# Side-chain substitutions in a minibinder for a Streptomyces IPT/TIG protein

The target is an IPT/TIG domain-containing protein from Streptomyces.

Target sequence: MPAGVTGIVDVWVHTPYGWSPTTPAARYAYGPPTVTSISPATGPAGGGNKVTLIGTNLADTTVVTFGPGRNATALACTATSCTVAAPAGASLSKVPVQVVNAAGTSPTSGSTFYAYGR

Starting binder: QHLPGGLYSEKELREALNNPKLSDGELDGILTRQMRAAGAPEKLEALERRLAEAARRYIGASDAEFRRVLREILREMIIDFMEWLRRQNQ

Folding the sequences together gives this model.
Amino acid sequence: MPAGVTGIVDVWVHTPYGWSPTTPAARYAYGPPTVTSISPATGPAGGGNKVTLIGTNLADTTVVTFGPGRNATALACTATSCTVAAPAGASLSKVPVQVVNAAGTSPTSGSTFYAYGR
Amino acid sequence: QHLPGGLYSEKELREALNNPKLSDGELDGILTRQMRAAGAPEKLEALERRLAEAARRYIGASDAEFRRVLREILREMIIDFMEWLRRQNQ
């Protein structure tokens, strides 16, 4: 082996946002938003109550949805949190909450649902 | 034939229970109005408590399981309310 060459090759990927490491944490620093918790995860059907979303890549959020066609209002977001006013929704329904930025829409999981009460 | 104020007869409550086109929220609204009109505050409180607890407990479950649990609670409460109504008419 020539001098100055080791056997370890770093792996980098080209993304729409440039070159990044292949670790999951680095990808989220340069990509679409994530939501890891919603608090409170329930509220009245009439909406207007404050809901806090925790996640990554939230600072440039353009839309927060509580199921199709229902946009939250009063968005105030940092890189790791958004507070919103929940929109009105159907009584006794469960909806996915999603955050949208220019890079995409947050994925859904068991921790990204909101249940409308009465 | 029709009850005043949009109240449901026992037959109409049974038909609503078995109507697949009514949402859980619509059934809850119908039942709540009937319970309030009948002066059944304990039934109203029990309904609200059971639905709220189930929503919290099953929010992480599948959509189908969430709906099944809430619909089952509504069914049980409608049947209980109809039995309570019969006793009030004695």
């Amino acid at each position: 082996m020539p001098a100055g060459v080791t056997g370890i090759v770093d792996v980098w990927v080209h993304t729409p946002y440039g070159w990044s490491p292949t670790t999951p944490a680095a990808r989220y620093a340069y990509g679409p938003p994530t939501v890891t918790s919603i608090s409170p995860a329930t509220g009245p059907a009439g909406g207007g109550n404050k809901v806090t979303l925790i996640g990554t890549n939230l600072a440039d959020t353009t839309v927060v949805t509580f199921g199709p066609g229902r946009n939250a209002t009063a968005l105030a977001c940092t890189a790791t949190s958004c507070t919103v006013a929940a929109p009105a929704g159907a009584s006794l329904s469960k909806v996915p909450v999603q955050v949208v930025n220019a890079a995409g829409t947050s994925p859904t999981s068991g921790s990204t649902f909101y249940a409308y009460g009465r | 034939q029709h009850l005043p104020g949009g109240l449901y007869s026992e037959k109409e409550l049974r038909e609503a229970l078995n109507n697949p086109k009514l949402s859980d929220g619509e059934l809850d609204g119908i039942l709540t109005r009937q319970m309030r009109a009948a002066g059944a505050p304990e039934k109203l409180e029990a309904l609200e408590r059971r639905l709220a607890e189930a929503a919290r407990r099953y929010i992480g479950a599948s959509d189908a399981e969430f709906r099944r649990v809430l619909r089952e609670i509504l069914r049980e409460m409608i049947i209980d309310f109809m039995e309570w109504l019969r006793r009030q008419n004695q």

All structures and outcomes are computed rather than measured, with each effect inferred by comparing predicted interfaces.

## Around the target's Arg118 and Leu92

What happens when the starting binder receives Gly29Ala in helix 2 and Glu48Asp in helix 3?

The pair is predicted to be advantageous, and this mutant becomes the current lead. Glu48 has no stable target contact, whereas the shorter Asp48 forms a salt bridge with target Arg118, against which binder Leu47 and Leu51 now also pack. Residue 29 makes no lasting contact in either form, but alanine may steady its helix, so the credit cannot be divided.

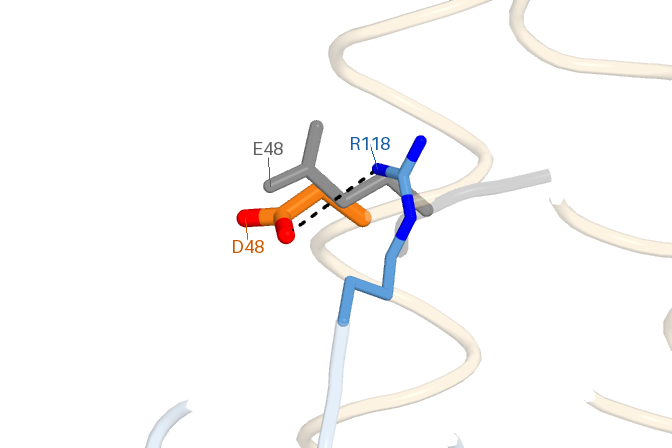
Glu48Asp beside target Arg118, with the old side chain gray, the new one orange and the target blue. Each close-up shows one of several predicted models, with close polar atoms joined by dashes; only those that persist from model to model count as bonds in the text.

How does Leu51Val, in helix 3, compare with the current lead?

It is predicted to be tolerated, with no clear change, and the lead keeps leucine. Valine preserves the packing against target Leu92 and Arg118, while binder Leu74 gains contact with Leu92. A smaller hydrophobic side chain appears sufficient here.

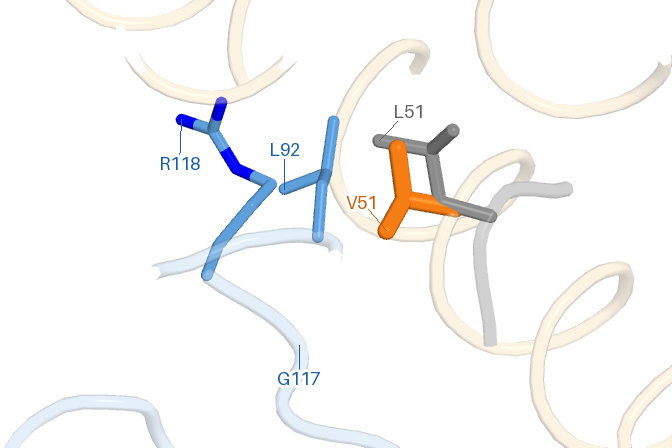
Leu51Val with target Leu92, Gly117 and Arg118.

What follows from Asp28Asn in helix 2 together with Ala61Gln in the loop between helices 3 and 4?

This mutant is a far poorer predicted binder and cannot be placed reliably on the target. In the lead, Asp28 touches target Leu92 and forms a salt bridge with Arg118, while Ala61 has a backbone hydrogen bond to target Lys94. Losing the negative charge is a plausible cause, but the larger loop residue could also be responsible.

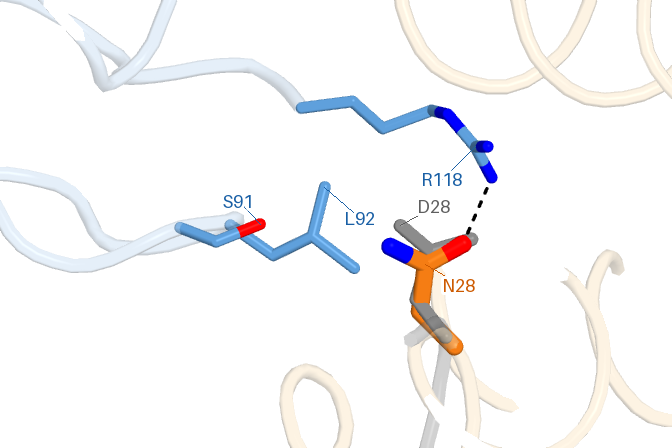
Asp28Asn with target Ser91, Leu92 and Arg118.

What does Thr32Val do in helix 2?

It is expected to help greatly and joins the current lead. Threonine hydrogen-bonds to target Arg118; valine, with a methyl in place of the hydroxyl, packs against it instead. Binder Asp28, Leu47 and Leu51 stop packing against that arginine, although the salt bridges persist. The site seems to prefer a nonpolar neighbor for the arginine, with nearby aspartates balancing its charge.

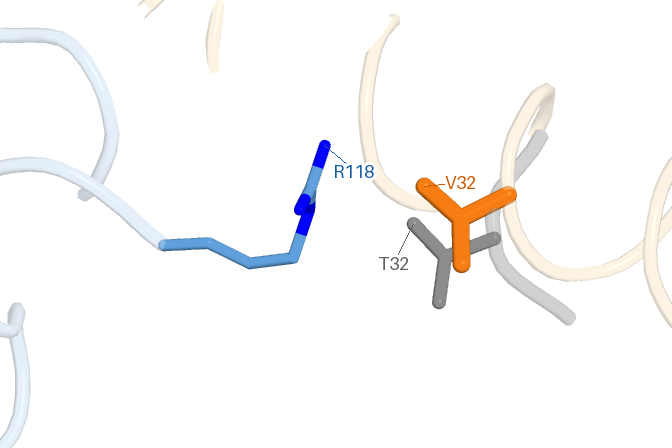
Thr32Val beside target Arg118.

How does the binder fare with Asp48Leu in helix 3 and Ala61Lys in the loop?

The combination is predicted to be severely damaging, and no dependable bound arrangement emerges. Leucine cannot replace Asp48's salt bridge to target Arg118, and lysine brings positive charge to a position that hydrogen-bonds to target Lys94. Lost attraction, new repulsion or both could explain the result.

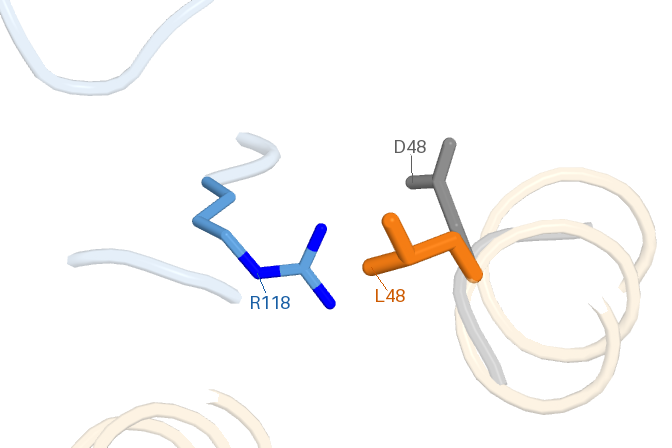
Asp48Leu laid onto the earlier design's pose, beside target Arg118.

And with Asp28Lys in helix 2 plus Phe66Leu in helix 4?

These are expected to hurt badly, leaving the binder's placement uncertain. Lys28 reverses the charge that pairs with target Arg118, and Leu66 lacks the aromatic ring that lies against target Lys94 and Ala115. Either loss could matter, and neither substitution is kept.

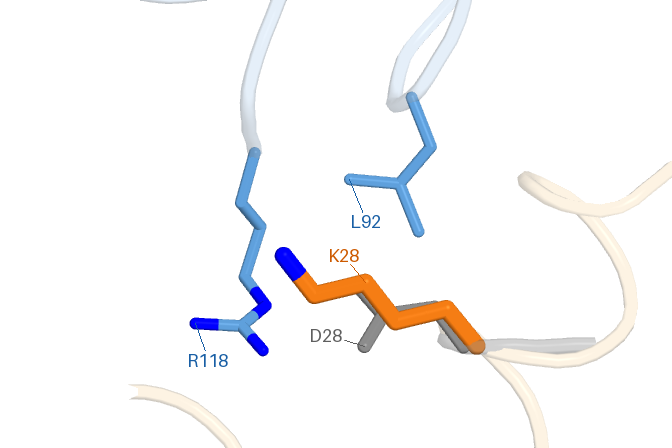
Asp28Lys laid onto the earlier design's pose, with target Leu92 and Arg118.

## The binder's loop and the contacts with target Leu92

What is the effect of Asp24Asn in helix 2 with Ile59Val in the loop?

The mutant is a better predicted binder, and both substitutions enter the current lead. Asn24 rests against target Leu92 as aspartate does, perhaps more comfortably without a charge. Val59 gives up isoleucine's packing against target Ala41 and Lys94, but retains the backbone hydrogen bond to Lys94 and the contacts with Phe113, Tyr114 and Ala115. Binder Phe66 also reaches target Ser93. Which substitution supplies the gain is unresolved.

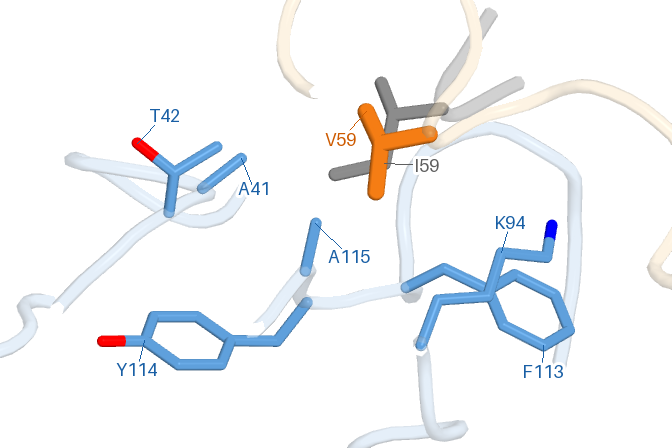
Ile59Val with target Ala41, Thr42, Lys94, Phe113, Tyr114 and Ala115.

What if that helix 2 position changes again, through Asn24Phe?

Predicted binding falls sharply, and the lead retains asparagine. Phenylalanine might seem a natural partner for target Leu92, which Asn24 touches, yet no trustworthy complex results. The ring may be too large for the space.

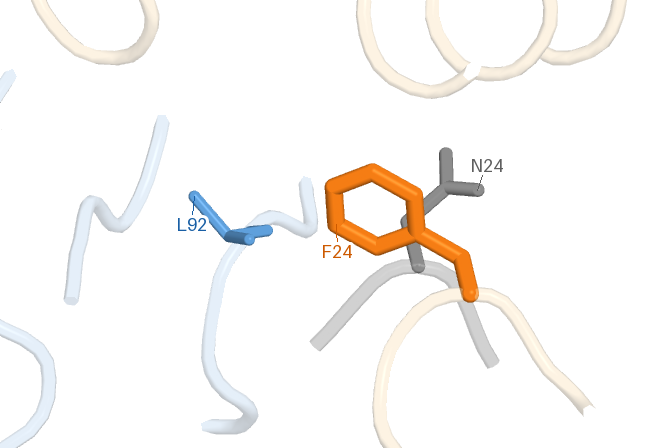
Asn24Phe beside target Leu92.

How does Ala61Leu alone affect the loop?

It is predicted to be highly damaging. The backbone hydrogen bond to target Lys94 is present before and after, so the contacts do not explain the loss.

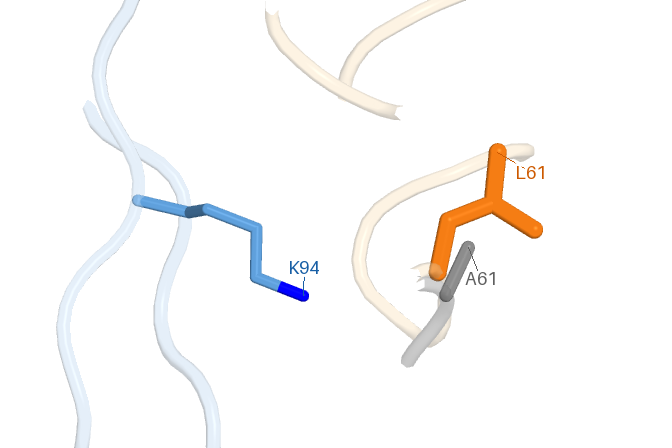
Ala61Leu beside target Lys94.

What does Leu51Ser do in helix 3?

It makes a much poorer predicted binder. Serine still touches target Leu92, but binder Asn24 no longer does. New packing by binder Asp28 and Asp48 against target Arg118, and by binder Phe66 against Leu92, does not compensate. Since valine is tolerated in an earlier lead, serine is probably too small or too polar for this hydrophobic contact.

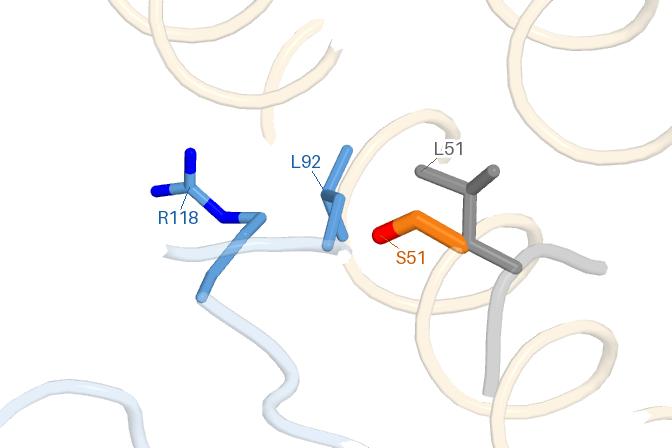
Leu51Ser with target Leu92 and Arg118.

## Helices 3 and 4 and their connecting loop

What comes of pairing Asp63Gln and Leu74Ala in helix 4?

The pair is expected to hurt severely, and the mutant has no reliable docked position. Glutamine lacks the charge behind Asp63's salt bridge to target Lys94. Leu74 only grazes target Leu92, but shortening it could loosen the binder's own core, so the salt bridge cannot take all the blame.

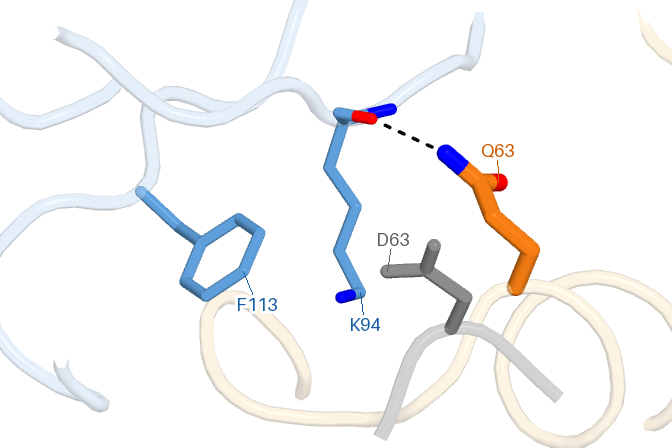
Asp63Gln with target Lys94 and Phe113.

What about Asp63His and Phe66Ile in the same helix?

This too is a far poorer predicted binder, with an uncertain placement. Histidine cannot offer target Lys94 a negative charge, and branched isoleucine is unlikely to reproduce the flat ring's fit against target Ser93, Lys94 and Ala115. Their contributions cannot be separated.

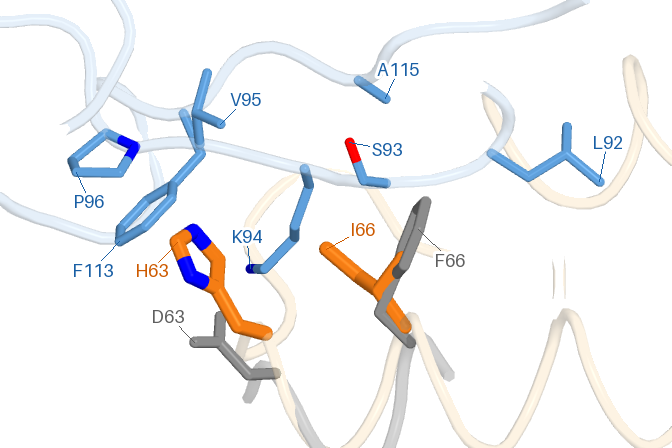
Phe66Ile and Asp63His laid onto the earlier design's pose, with target residues including Ser93, Lys94, Phe113 and Ala115.

How do Leu47Phe and Arg56Tyr perform in helix 3?

Together they are predicted to be very damaging. Phe47 loses leucine's marginal contact with target Arg118, while Tyr56 packs against target Thr42, which arginine only brushes. Binder Asp48 and Phe66 also gain packing against target Arg118 and Leu92, respectively. These contacts leave the loss unexplained, and show that added contact need not improve a design.

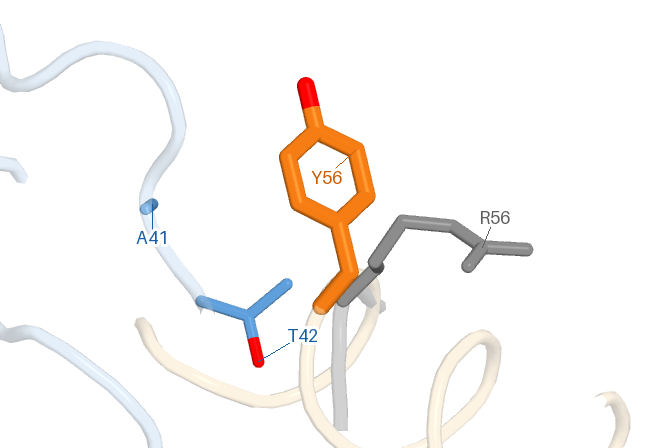
Arg56Tyr with target Ala41 and Thr42.

What does an aromatic ring do in the loop, as Ala61Phe?

It is expected to hurt, though less than leucine does here. The backbone hydrogen bond to target Lys94 again survives, so the contacts offer no explanation. Alanine may suit the loop's shape, but the penalty does not simply grow with side-chain size.

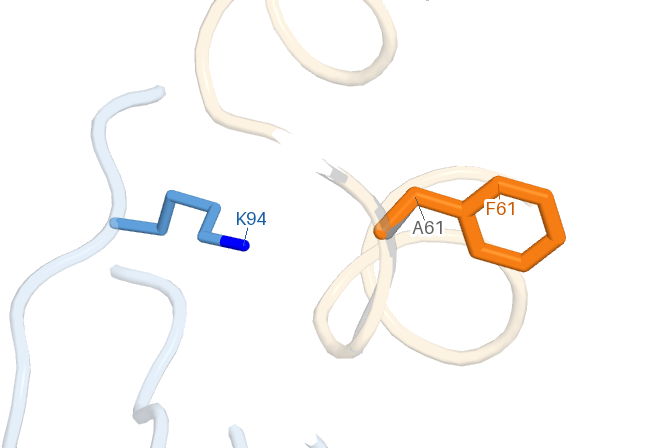
Ala61Phe beside target Lys94.

What is the result of Phe66Glu alone in helix 4?

The substitution is predicted to be severely damaging, with no credible binding orientation. Glutamate could in principle pair with target Lys94, but it removes the ring that covers that residue, Ser93 and Ala115. This suggests that nonpolar packing matters more here than an extra opposite charge.

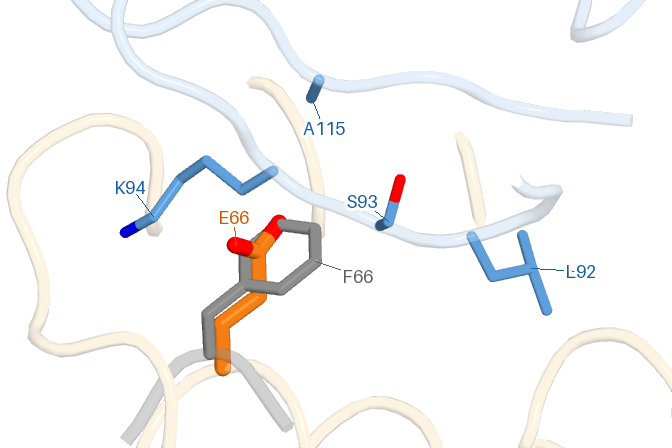
Phe66Glu with target Leu92, Ser93, Lys94 and Ala115.

How does Ala61Gln in the loop fare alongside Leu70Phe in helix 4?

The mutant is a much poorer predicted binder. Gln61 keeps the backbone hydrogen bond to target Lys94, and Phe70 meets target Leu92 as leucine does, so no lost contact accounts for it. The other replacements of Ala61 cast suspicion on glutamine, without clearing Phe70.

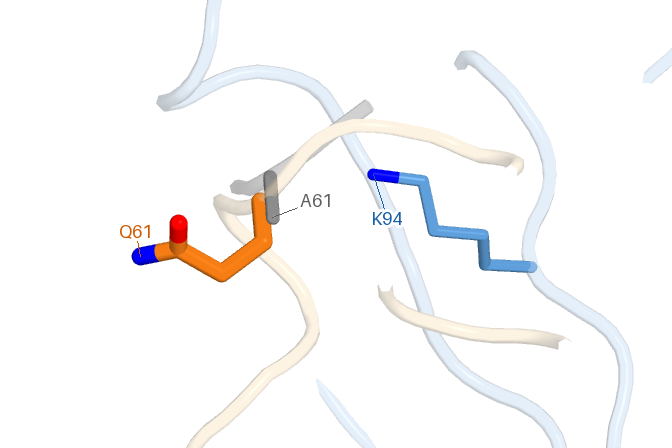
Ala61Gln beside target Lys94.

What happens with Gly25Val in helix 2 and Val59Ala in the loop?

A large loss in binding is predicted. Val25 packs against target Ser91, which glycine hardly reaches, but binder Asn24 and Leu51 lose contact with target Leu92. Ala59 loses valine's backbone hydrogen bond and packing, merely skimming target Lys94, Phe113 and Ala115. Alanine may be too short to seat the loop, Val25 may push helix 2 away, or both.

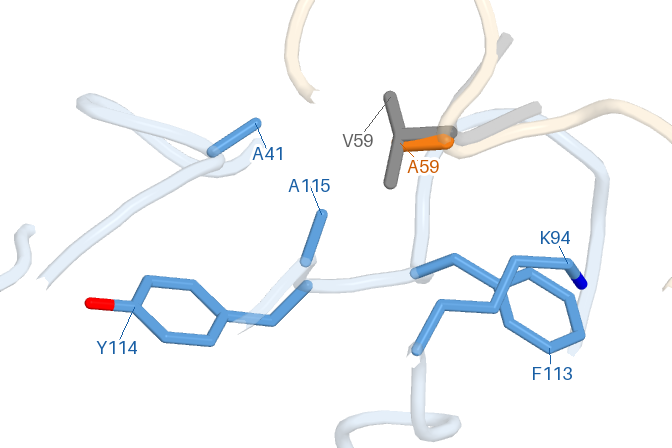
Val59Ala with target Ala41, Lys94, Phe113, Tyr114 and Ala115.

## The whole interface

The best design carries Gly29Ala, Glu48Asp, Thr32Val, Asp24Asn and Ile59Val. It is a far better predicted binder than the start, and its interface is modelled with confidence.

Final binder: QHLPGGLYSEKELREALNNPKLSNGELDAILVRQMRAAGAPEKLEALDRRLAEAARRYVGASDAEFRRVLREILREMIIDFMEWLRRQNQ

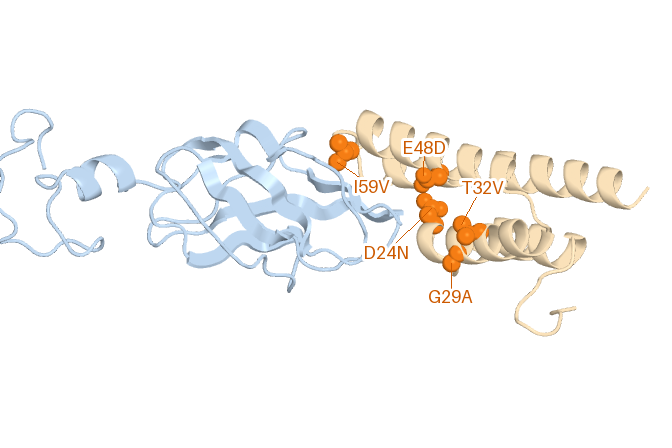
The final complex, with the target pale blue, the binder pale orange and the side chains that differ from the start as orange spheres.

The predictions favor a binder organized around target Arg118, Leu92 and Lys94. At Arg118, they favor aspartates at binder positions 28 and 48, with nonpolar valine at 32, the only substitution shown to give a predicted gain by itself. Around Leu92, they favor leucine or valine at binder position 51, leucine at 70 and a compact residue such as asparagine at 24. At Lys94 and the neighboring Phe113 to Ala115 strand, they favor binder Asp63 for the salt bridge, Phe66 for aromatic packing, and a loop with hydrophobic Val59 and small Ala61 for backbone hydrogen bonds.

Single substitutions argue against a bulky ring at binder position 24, a small polar residue at 51, larger side chains at 61 and an acid at 66. Paired substitutions suggest, less directly, that a binder should also avoid giving up the negative charges at 28, 48 and 63 or shrinking position 59 to alanine.